Q: What chemical problem does this site pose?

A: On this Staphylococcus glyoxalase family protein, an antibody Fv must cover hydrophobic side chains on beta strands while satisfying neighbouring amides and charges. All structures and binding effects here are computed, not measured.

Q: These are the starting sequences, each chain numbered sequentially.

Target: MELKHLNMVVRDVQKAKTFFEKYFDMTCFVNAGKQFVAMHDENHFVFNLIYGDDFKYPKELHIGFPQKSIEDVDAMYERLTKDGYASEEPTYTHNAYTFYFMSPAEFTIEIYHDVNQETKLKMPDYFKE

Antibody: VH: EVKLLESGGGLVQPGGSLKLSCAASGFLSDYASENWVRQAPGKGLEWIGEILVLTGSINYTPSLKDKFIISRDNAKNTLYLQMIKVRSEDTALYYCVRLELWQQTFSSWGQGTLVTVSA VL: QAVVTQESALTTSPGETVTLTCRSSTGAIDDEHLPNWVQEKPDHLFTGLIGGISNRNPGVPARFSGSLIGDKAALTITGAQTEDEAIYFCALQYDLVHVFGGGTKLTVL

In silico complex, binder last:
């Protein structure tokens, strides 16, 4: 059993589509204009955007995009900061090197790299919690 | 198969109001918008507005926004069009239409209900 | 408001291929316009044919196809039949508003 799709409500479907295509290499395969799009990632996870104008996501709600390395997290941070989306630098958490930002779709996105056990051991005080 | 049945049309005096209904039945996906479209005598089609079934968000043709109120009873799968301060120009057949978002098509049309505004 | 323009009338014969066109006053039509084709037969019988450029509604005969040709959306009937005599409307989406063209009356003689 796998989680294979996510449906999010957004106020501007085409703007959000363009954002996810640009930064996350998503491919749109259904375009119903301003009402709805369906996209997939390279692994065929389905990500739908449907129009709505009466919602507010909790700040704690986020979706995460894993990166292959710490360097890739830093590269995404630099790219998103240059384009005005990210401002808080990546930090080490319990199990990841991570930063968060508010997307133009009004929910939080997490960009992260899972810290392996070797990396965790080399930073013991950070992971002792 | 989706079926749409409009009702509530009839004769109304200028300045009056009227509420149209559209009952939907069959296999109904929430990935749809339900739309009102009208056709005045001898004229083409004019889109009035829609409601997104899943989110409840409503959009109108801007020039018609103050003349109509769209609503939906989700438990009854029934779409409504409240007409406000009707004018003779509002005489038309009124259709409900489903836009199926995955198929990207205005796939299902009702038979229409006639509204006649007596001058 | 954007204007959607269609041929007012076209004539064809049974077995012929005919193409109806749809033009936007704003420029080239693309998939964000959500182009749709709808058939009206007497007495106000409407059938959705095509949406999202080329997606045929279930039950619509295979002779109907949709495409983009240059800046326009197109409905092509390959091997027209006498029952295809009807009025054909194009709809385009601008922002959150759908706009219908004036319709093309197709005569099949």
């Amino acid at each position: 059993m796998e989680l294979k799709h996510l449906n999010m409500v957004v106020r501007d479907v085409q703007k959000a589509k363009t954002f996810f295509e640009k930064y996350f290499d998503m491919t749109c395969f259904v375009n119903a204009g301003k009402q709805f799009v369906a996209m997939h990632d390279e692994n065929h996870f389905v990500f739908n955007l449907i129009y709505g104008d009466d919602f507010k996501y909790p700040k704690e709600l986020h979706i995460g995009f894993p990166q292959k390395s710490i360097e890739d997290v830093d590269a995404m941070y630099e790219r998103l900061t240059k384009d005005g989306y990210a401002s808080e630098e990546p930090t080490y958490t319990h199990n990841a090197y991570t930063f968060y930002f508010m997307s133009p779709a009004e929910f939080t996105i997490e960009i992260y790299h899972d810290v392996n056990q070797e990396t965790k051991l080399k930073m013991p005080d950070y992971f002792k919690e | 198969e989706v079926k749409l049945l409009e009702s509530g049309g009839g004769l109304v005096q200028p300045g009056g109001s009227l509420k149209l209904s559209c009952a939907a039945s069959g296999f109904l996906s929430d990935y749809a918008s339900e739309n009102w479209v009208r056709q005045a005598p001898g004229k083409g089609l004019e889109w009035i507005g829609e409601i997104l079934v899943l989110t409840g968000s409503i959009n109108y043709t801007p020039s018609l926004k103050d003349k109509f109120i769209i609503s939906r009873d989700n438990a009854k799968n029934t779409l409504y069009l409240q007409m406000i301060k009707v004018r003779s120009e509002d005489t038309a057949l009124y259709y409900c239409v489903r836009l199926e978002l995955w198929q990207q098509t205005f796939s299902s049309w009702g038979q229409g209900t006639l509204v006649t505004v007596s001058a | 408001q954007a204007v959607v323009t269609q041929e007012s009338a076209l004539t064809t014969s049974p077995g012929e291929t005919v193409t109806l066109t749809c033009r936007s006053s704003t420029g080239a039509i693309d998939d964000e316009h959500l182009p749709n084709w709808v058939q009206e037969k007497p007495d106000h019988l409407f059938t959705g044919l095509i949406g999202g450029i080329s997606n045929r509604n279930p039950g619509v005969p295979a002779r109907f196809s949709g495409s983009l040709i240059g800046d326009k959306a197109a409905l092509t009937i390959t091997g027209a039949q006498t029952e295809d005599e009807a009025i054909y409307f194009c709809a385009l989406q601008y922002d959150l508003v759908h706009v219908f063209g004036g319709g093309t009356k197709l005569t099949v003689l």

Is changing light-chain Glu32 to Asp and Leu34 to Gly deleterious to binding?

A: Yes, it is predicted to be deleterious. Light-chain Asp32 trades contact with target Gln14 for a hydrogen bond to Asn31, while glycine abandons target Ala32. The bond may not repay the lost packing. The starting design remains the parent, the best so far.

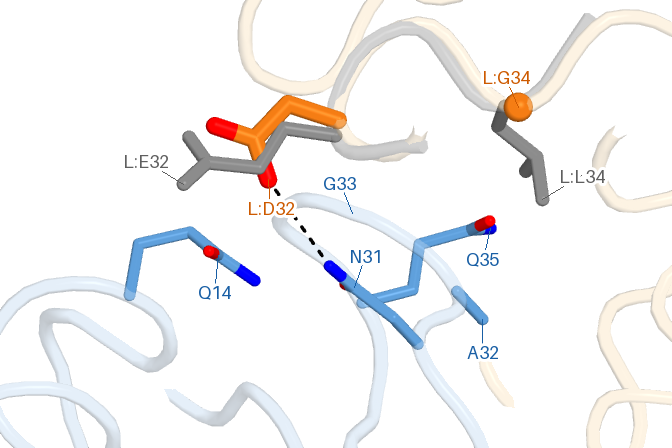
Light-chain Glu32 to Asp and Leu34 to Gly appear near target Gln14, Asn31 and Ala32, with old side chains gray, new ones orange and the target blue. Only one of the repeated predictions is pictured each time, with dashes for its possible hydrogen bonds; the discussion ignores those that don't recur across predictions.

Q: Is the candidate with heavy-chain Leu99 to Pro and light-chain His98 to Tyr a stronger binder?

A: No, it is predicted to be far weaker, with no reliable placement. In the parent, the histidine hydrogen-bonds to target Gln35, which the leucine grazes. Proline might distort its loop, or tyrosine might crowd the site.

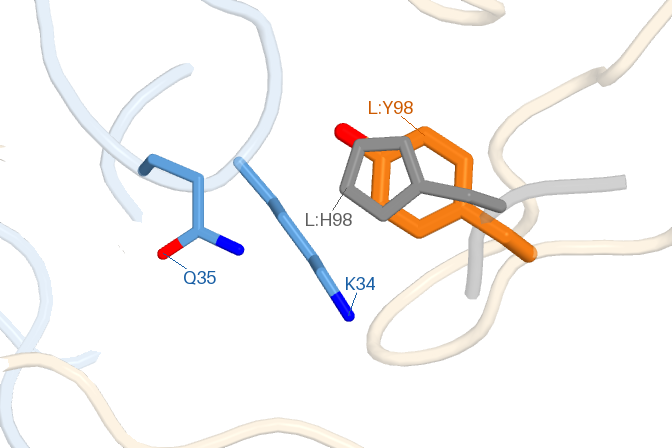
Light-chain His98 to Tyr appears beside target Lys34 and Gln35.

Q: Would heavy-chain Tyr31 to Asp with light-chain Asp95 to Glu be a gain or a loss?

A: A large predicted loss. The tyrosine's hydrogen bond to target Asn7 and packing against Asn7 and Phe36 disappear. The glutamate's new salt bridge to target Lys34 apparently cannot compensate.

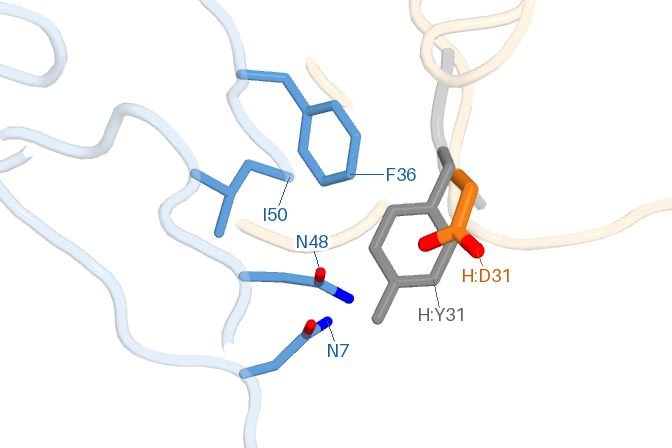
Heavy-chain Tyr31 to Asp appears beside target Asn7 and Phe36.

Q: Is changing heavy-chain Leu54 to His and Trp102 to Val deleterious?

A: Yes, in the prediction. Histidine adds a hydrogen bond to target Asn7, but where tryptophan spans target Phe29, Val30, Phe36, Ala38 and Asn48, valine reaches only Phe36. It is probably too small for this patch.

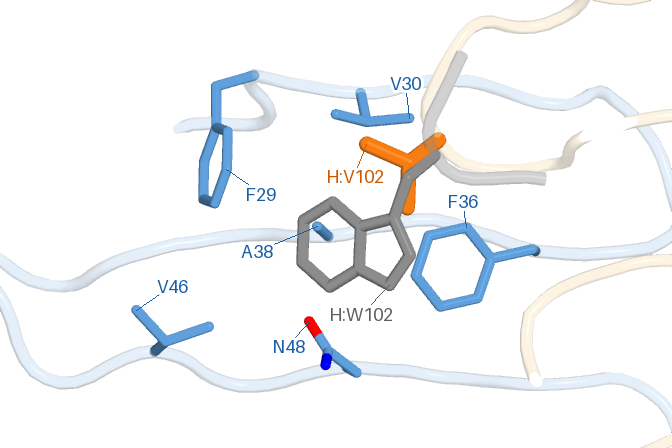
Heavy-chain Trp102 to Val appears with target Phe29, Val30 and Phe36.

Q: Does heavy-chain Ser57 to Val with light-chain Glu32 to Gln make a stronger binder?

A: No, modelled binding is weaker. Glutamine preserves contact with target Gln14. Valine rests against target Tyr51, Gly52 and Asp53 but loses serine's hydrogen bonds to Asp53, suggesting that the hydroxyl matters.

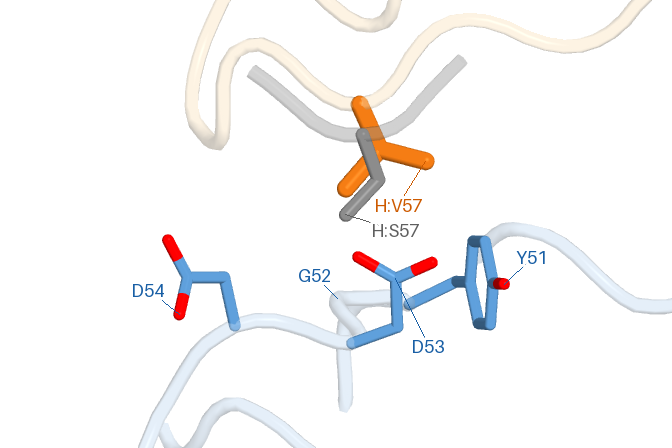
Heavy-chain Ser57 to Val appears beside target Tyr51, Gly52 and Asp53.

Q: Would heavy-chain Thr55 to Val with light-chain Asp95 to Gly be a gain or a loss?

A: A computed loss. Although similar in size, valine loses threonine's hydrogen bond to the target Tyr51 backbone and only brushes Val9, Ile50 and Tyr51. Heavy-chain Ser57 also loses its bonds to target Asp53. Light-chain position 95 stays marginal.

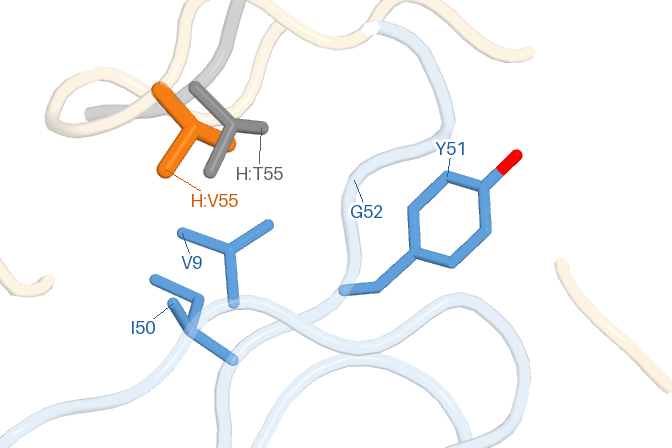
Heavy-chain Thr55 to Val appears with target Val9, Ile50 and Tyr51.

Q: Is changing heavy-chain Leu101 to Phe and Gln104 to Glu deleterious?

A: No, it is predicted to be advantageous, and this candidate becomes the parent. Phenylalanine keeps contact with target Gln35 and Phe36 and adds Ala32 and Ile50. Glutamate leaves target Ala32 but retains the hydrogen bond to Asn31's backbone. Broader hydrophobic coverage may outweigh losses elsewhere, including light-chain His98's bond to target Gln35, though neither substitution is isolated.

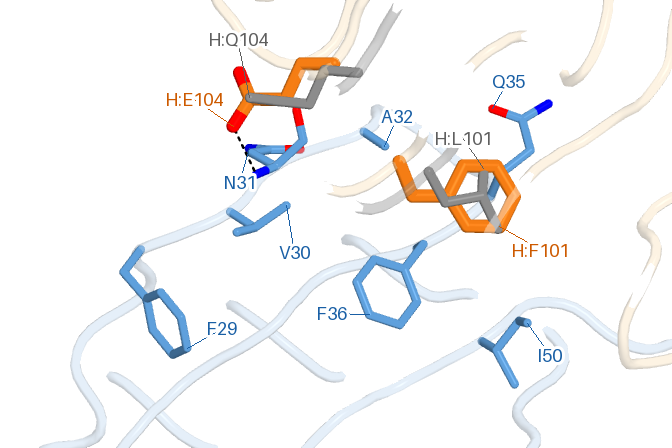
Heavy-chain Leu101 to Phe and Gln104 to Glu appear with target Asn31, Ala32, Phe36 and Ile50.

Q: Is the candidate with heavy-chain Trp102 to Tyr and light-chain Leu96 to Phe stronger?

A: No, it is expected to bind about as well, so the parent stays. Tyrosine gives up target Phe29 but hydrogen-bonds to Asn48, possibly an even exchange. Phenylalanine, like leucine, touches target Lys34 and Tyr51.

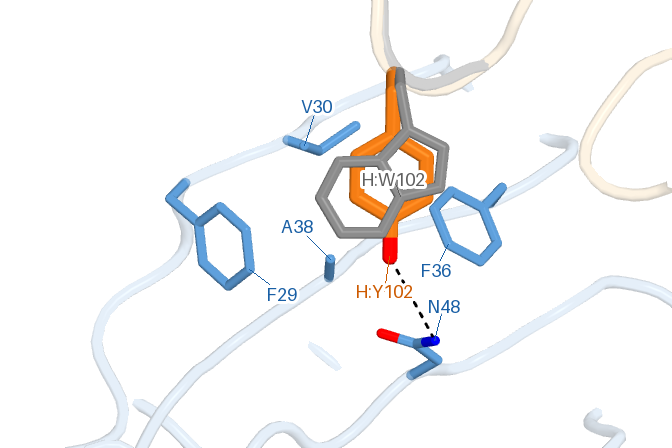
Heavy-chain Trp102 to Tyr appears beside target Phe29, Phe36 and Asn48.

Q: Would heavy-chain Trp102 to Gly with light-chain Leu34 to Gly be a gain or a loss?

A: A large predicted loss, without a convincing bound arrangement. The side chains covering the target's Phe36 patch and Ala32 are gone, and glycine may also loosen both loops.

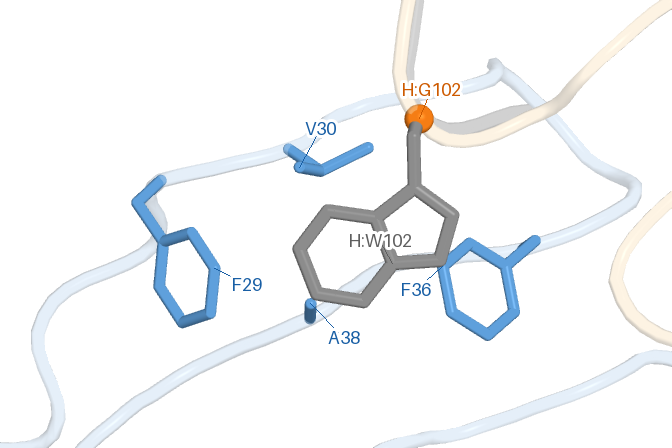
Heavy-chain Trp102 to Gly appears with target Phe29, Val30, Phe36 and Ala38.

Q: Is changing heavy-chain Tyr31 to Thr and Asn59 to Gly deleterious?

A: Yes, computed binding suffers. Threonine still touches target Phe36, and glycine loses only a glancing contact with target Tyr51. Target Gln35 loses packing from heavy-chain Glu50 but regains its bond to light-chain His98. These contacts do not clearly explain the decline.

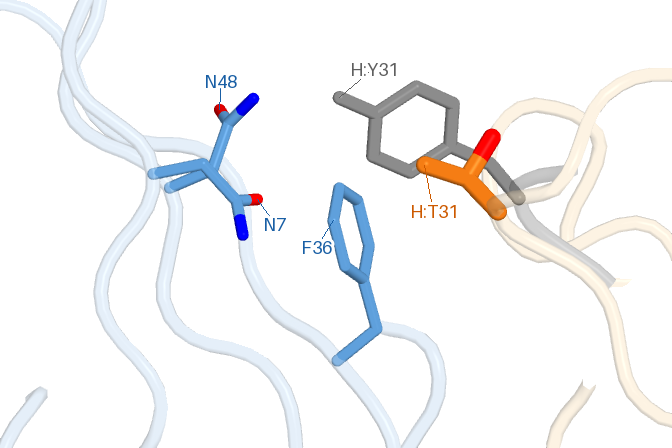
Heavy-chain Tyr31 to Thr appears beside target Asn7 and Phe36.

Q: Do heavy-chain Tyr31 to Gln and Phe101 to Val make a stronger binder?

A: No, a far weaker one is predicted, and its placement is uncertain. Both original rings lie against target Phe36, so removing them together plausibly undermines the hydrophobic centre.

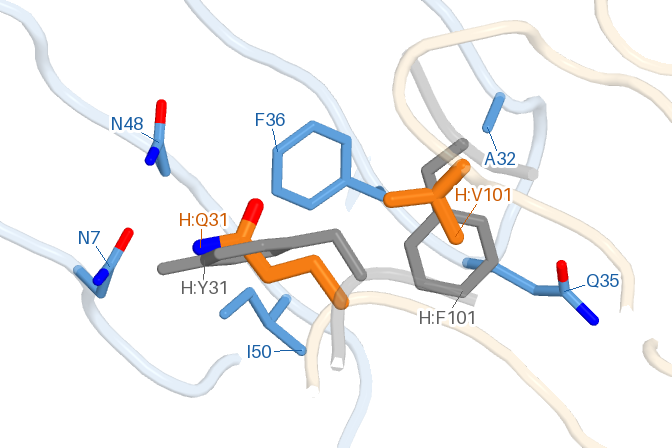
Heavy-chain Tyr31 to Gln and Phe101 to Val appear with target Asn7, Phe36 and Ile50.

Q: Would light-chain Leu34 to Val and Leu96 to Phe be a gain or a loss?

A: A predicted gain, making this the parent. Valine retains target Ala32, and phenylalanine retains target Lys34 and Tyr51. Elsewhere, light-chain Asp95 gains a salt bridge to target Lys34, light-chain Asp31 regains target Asn31, and heavy-chain Trp102 regains target Asn48. The benefit may be indirect, and neither substitution can claim it alone.

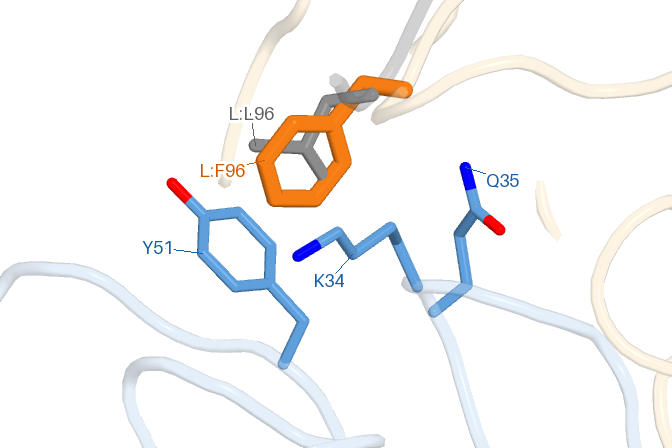
Light-chain Leu96 to Phe appears beside target Lys34 and Tyr51.

Q: Is heavy-chain Trp102 to Phe with light-chain Asp31 to Glu deleterious?

A: No, it is modelled as neutral, and the parent stays. Phenylalanine keeps target Val30, Phe36 and Ala38 but loses Phe29 and Asn48. Glutamate touches target Asn31 without aspartate's hydrogen bond. A smaller aromatic side chain seems sufficient.

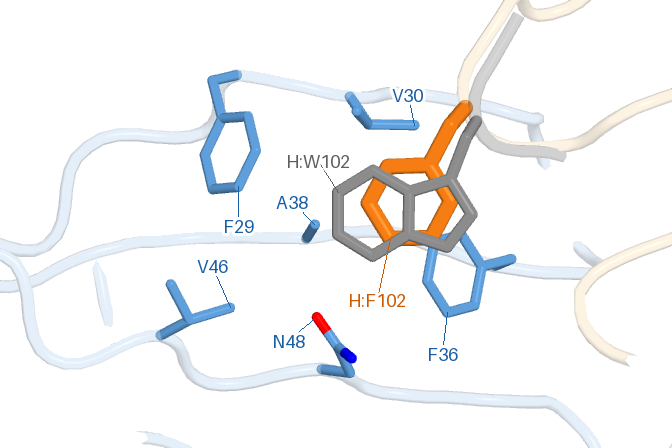
Heavy-chain Trp102 to Phe appears with target Val30, Phe36 and Ala38.

Q: Is the candidate with heavy-chain Leu54 to Trp and light-chain Val34 to Thr stronger?

A: No, it is predicted to be far weaker. The positions still contact target Ile50 and Ala32, respectively, but heavy-chain Tyr31 loses target Asn7 and heavy-chain Trp102 loses target Asn48. Added bulk may displace neighbours, or threonine's hydroxyl may suit its nonpolar partner poorly.

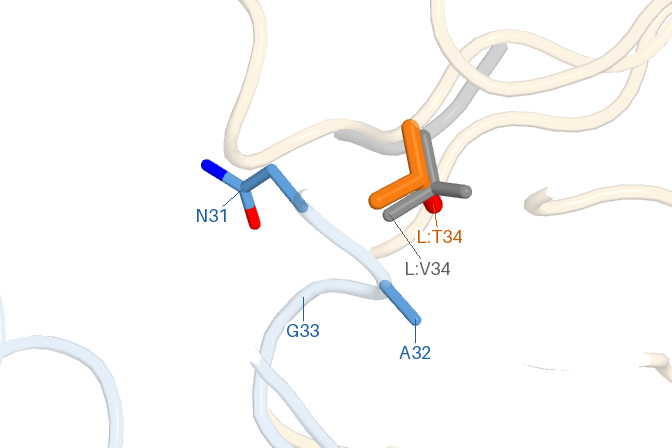
Light-chain Val34 to Thr appears beside target Asn31, Ala32 and Gly33.

Q: Which design is best overall?

A: The one carrying heavy-chain Leu101 to Phe and Gln104 to Glu, plus light-chain Leu34 to Val and Leu96 to Phe. It is predicted to bind far better than the start, with a confidently modelled interface.

Sequence: VH: EVKLLESGGGLVQPGGSLKLSCAASGFLSDYASENWVRQAPGKGLEWIGEILVLTGSINYTPSLKDKFIISRDNAKNTLYLQMIKVRSEDTALYYCVRLEFWQETFSSWGQGTLVTVSA VL: QAVVTQESALTTSPGETVTLTCRSSTGAIDDEHVPNWVQEKPDHLFTGLIGGISNRNPGVPARFSGSLIGDKAALTITGAQTEDEAIYFCALQYDFVHVFGGGTKLTVL

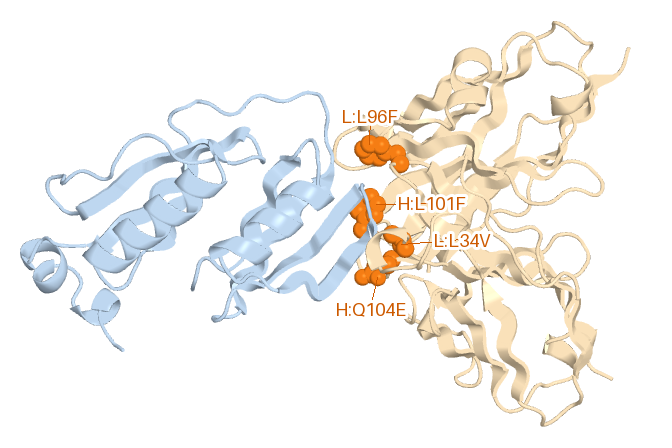
The final complex shows the target pale blue, the antibody pale orange and substituted side chains as orange spheres.

Q: What does this target want from a binder?

A: The predictions favor aromatic rings at heavy-chain 31, 101 and 102 around target Phe36, with Trp, Tyr or Phe apparently acceptable at 102. They favor small hydroxyl side chains at heavy-chain 55 and 57 for target Tyr51 and Asp53, and a hydrogen bond from heavy-chain 104 to target Asn31. Nonpolar light-chain Val34 and Phe96 suit target Ala32 and Tyr51, while heavy-chain Glu50 and light-chain Gln93 and Asp95 supply polar partners for target Gln35 and Lys34. They disfavor stripping those rings or hydroxyls, glycine at packing positions, and possibly bulk at heavy-chain 54 or proline at heavy-chain 99. Because the substitutions come in pairs, each preference remains an inference.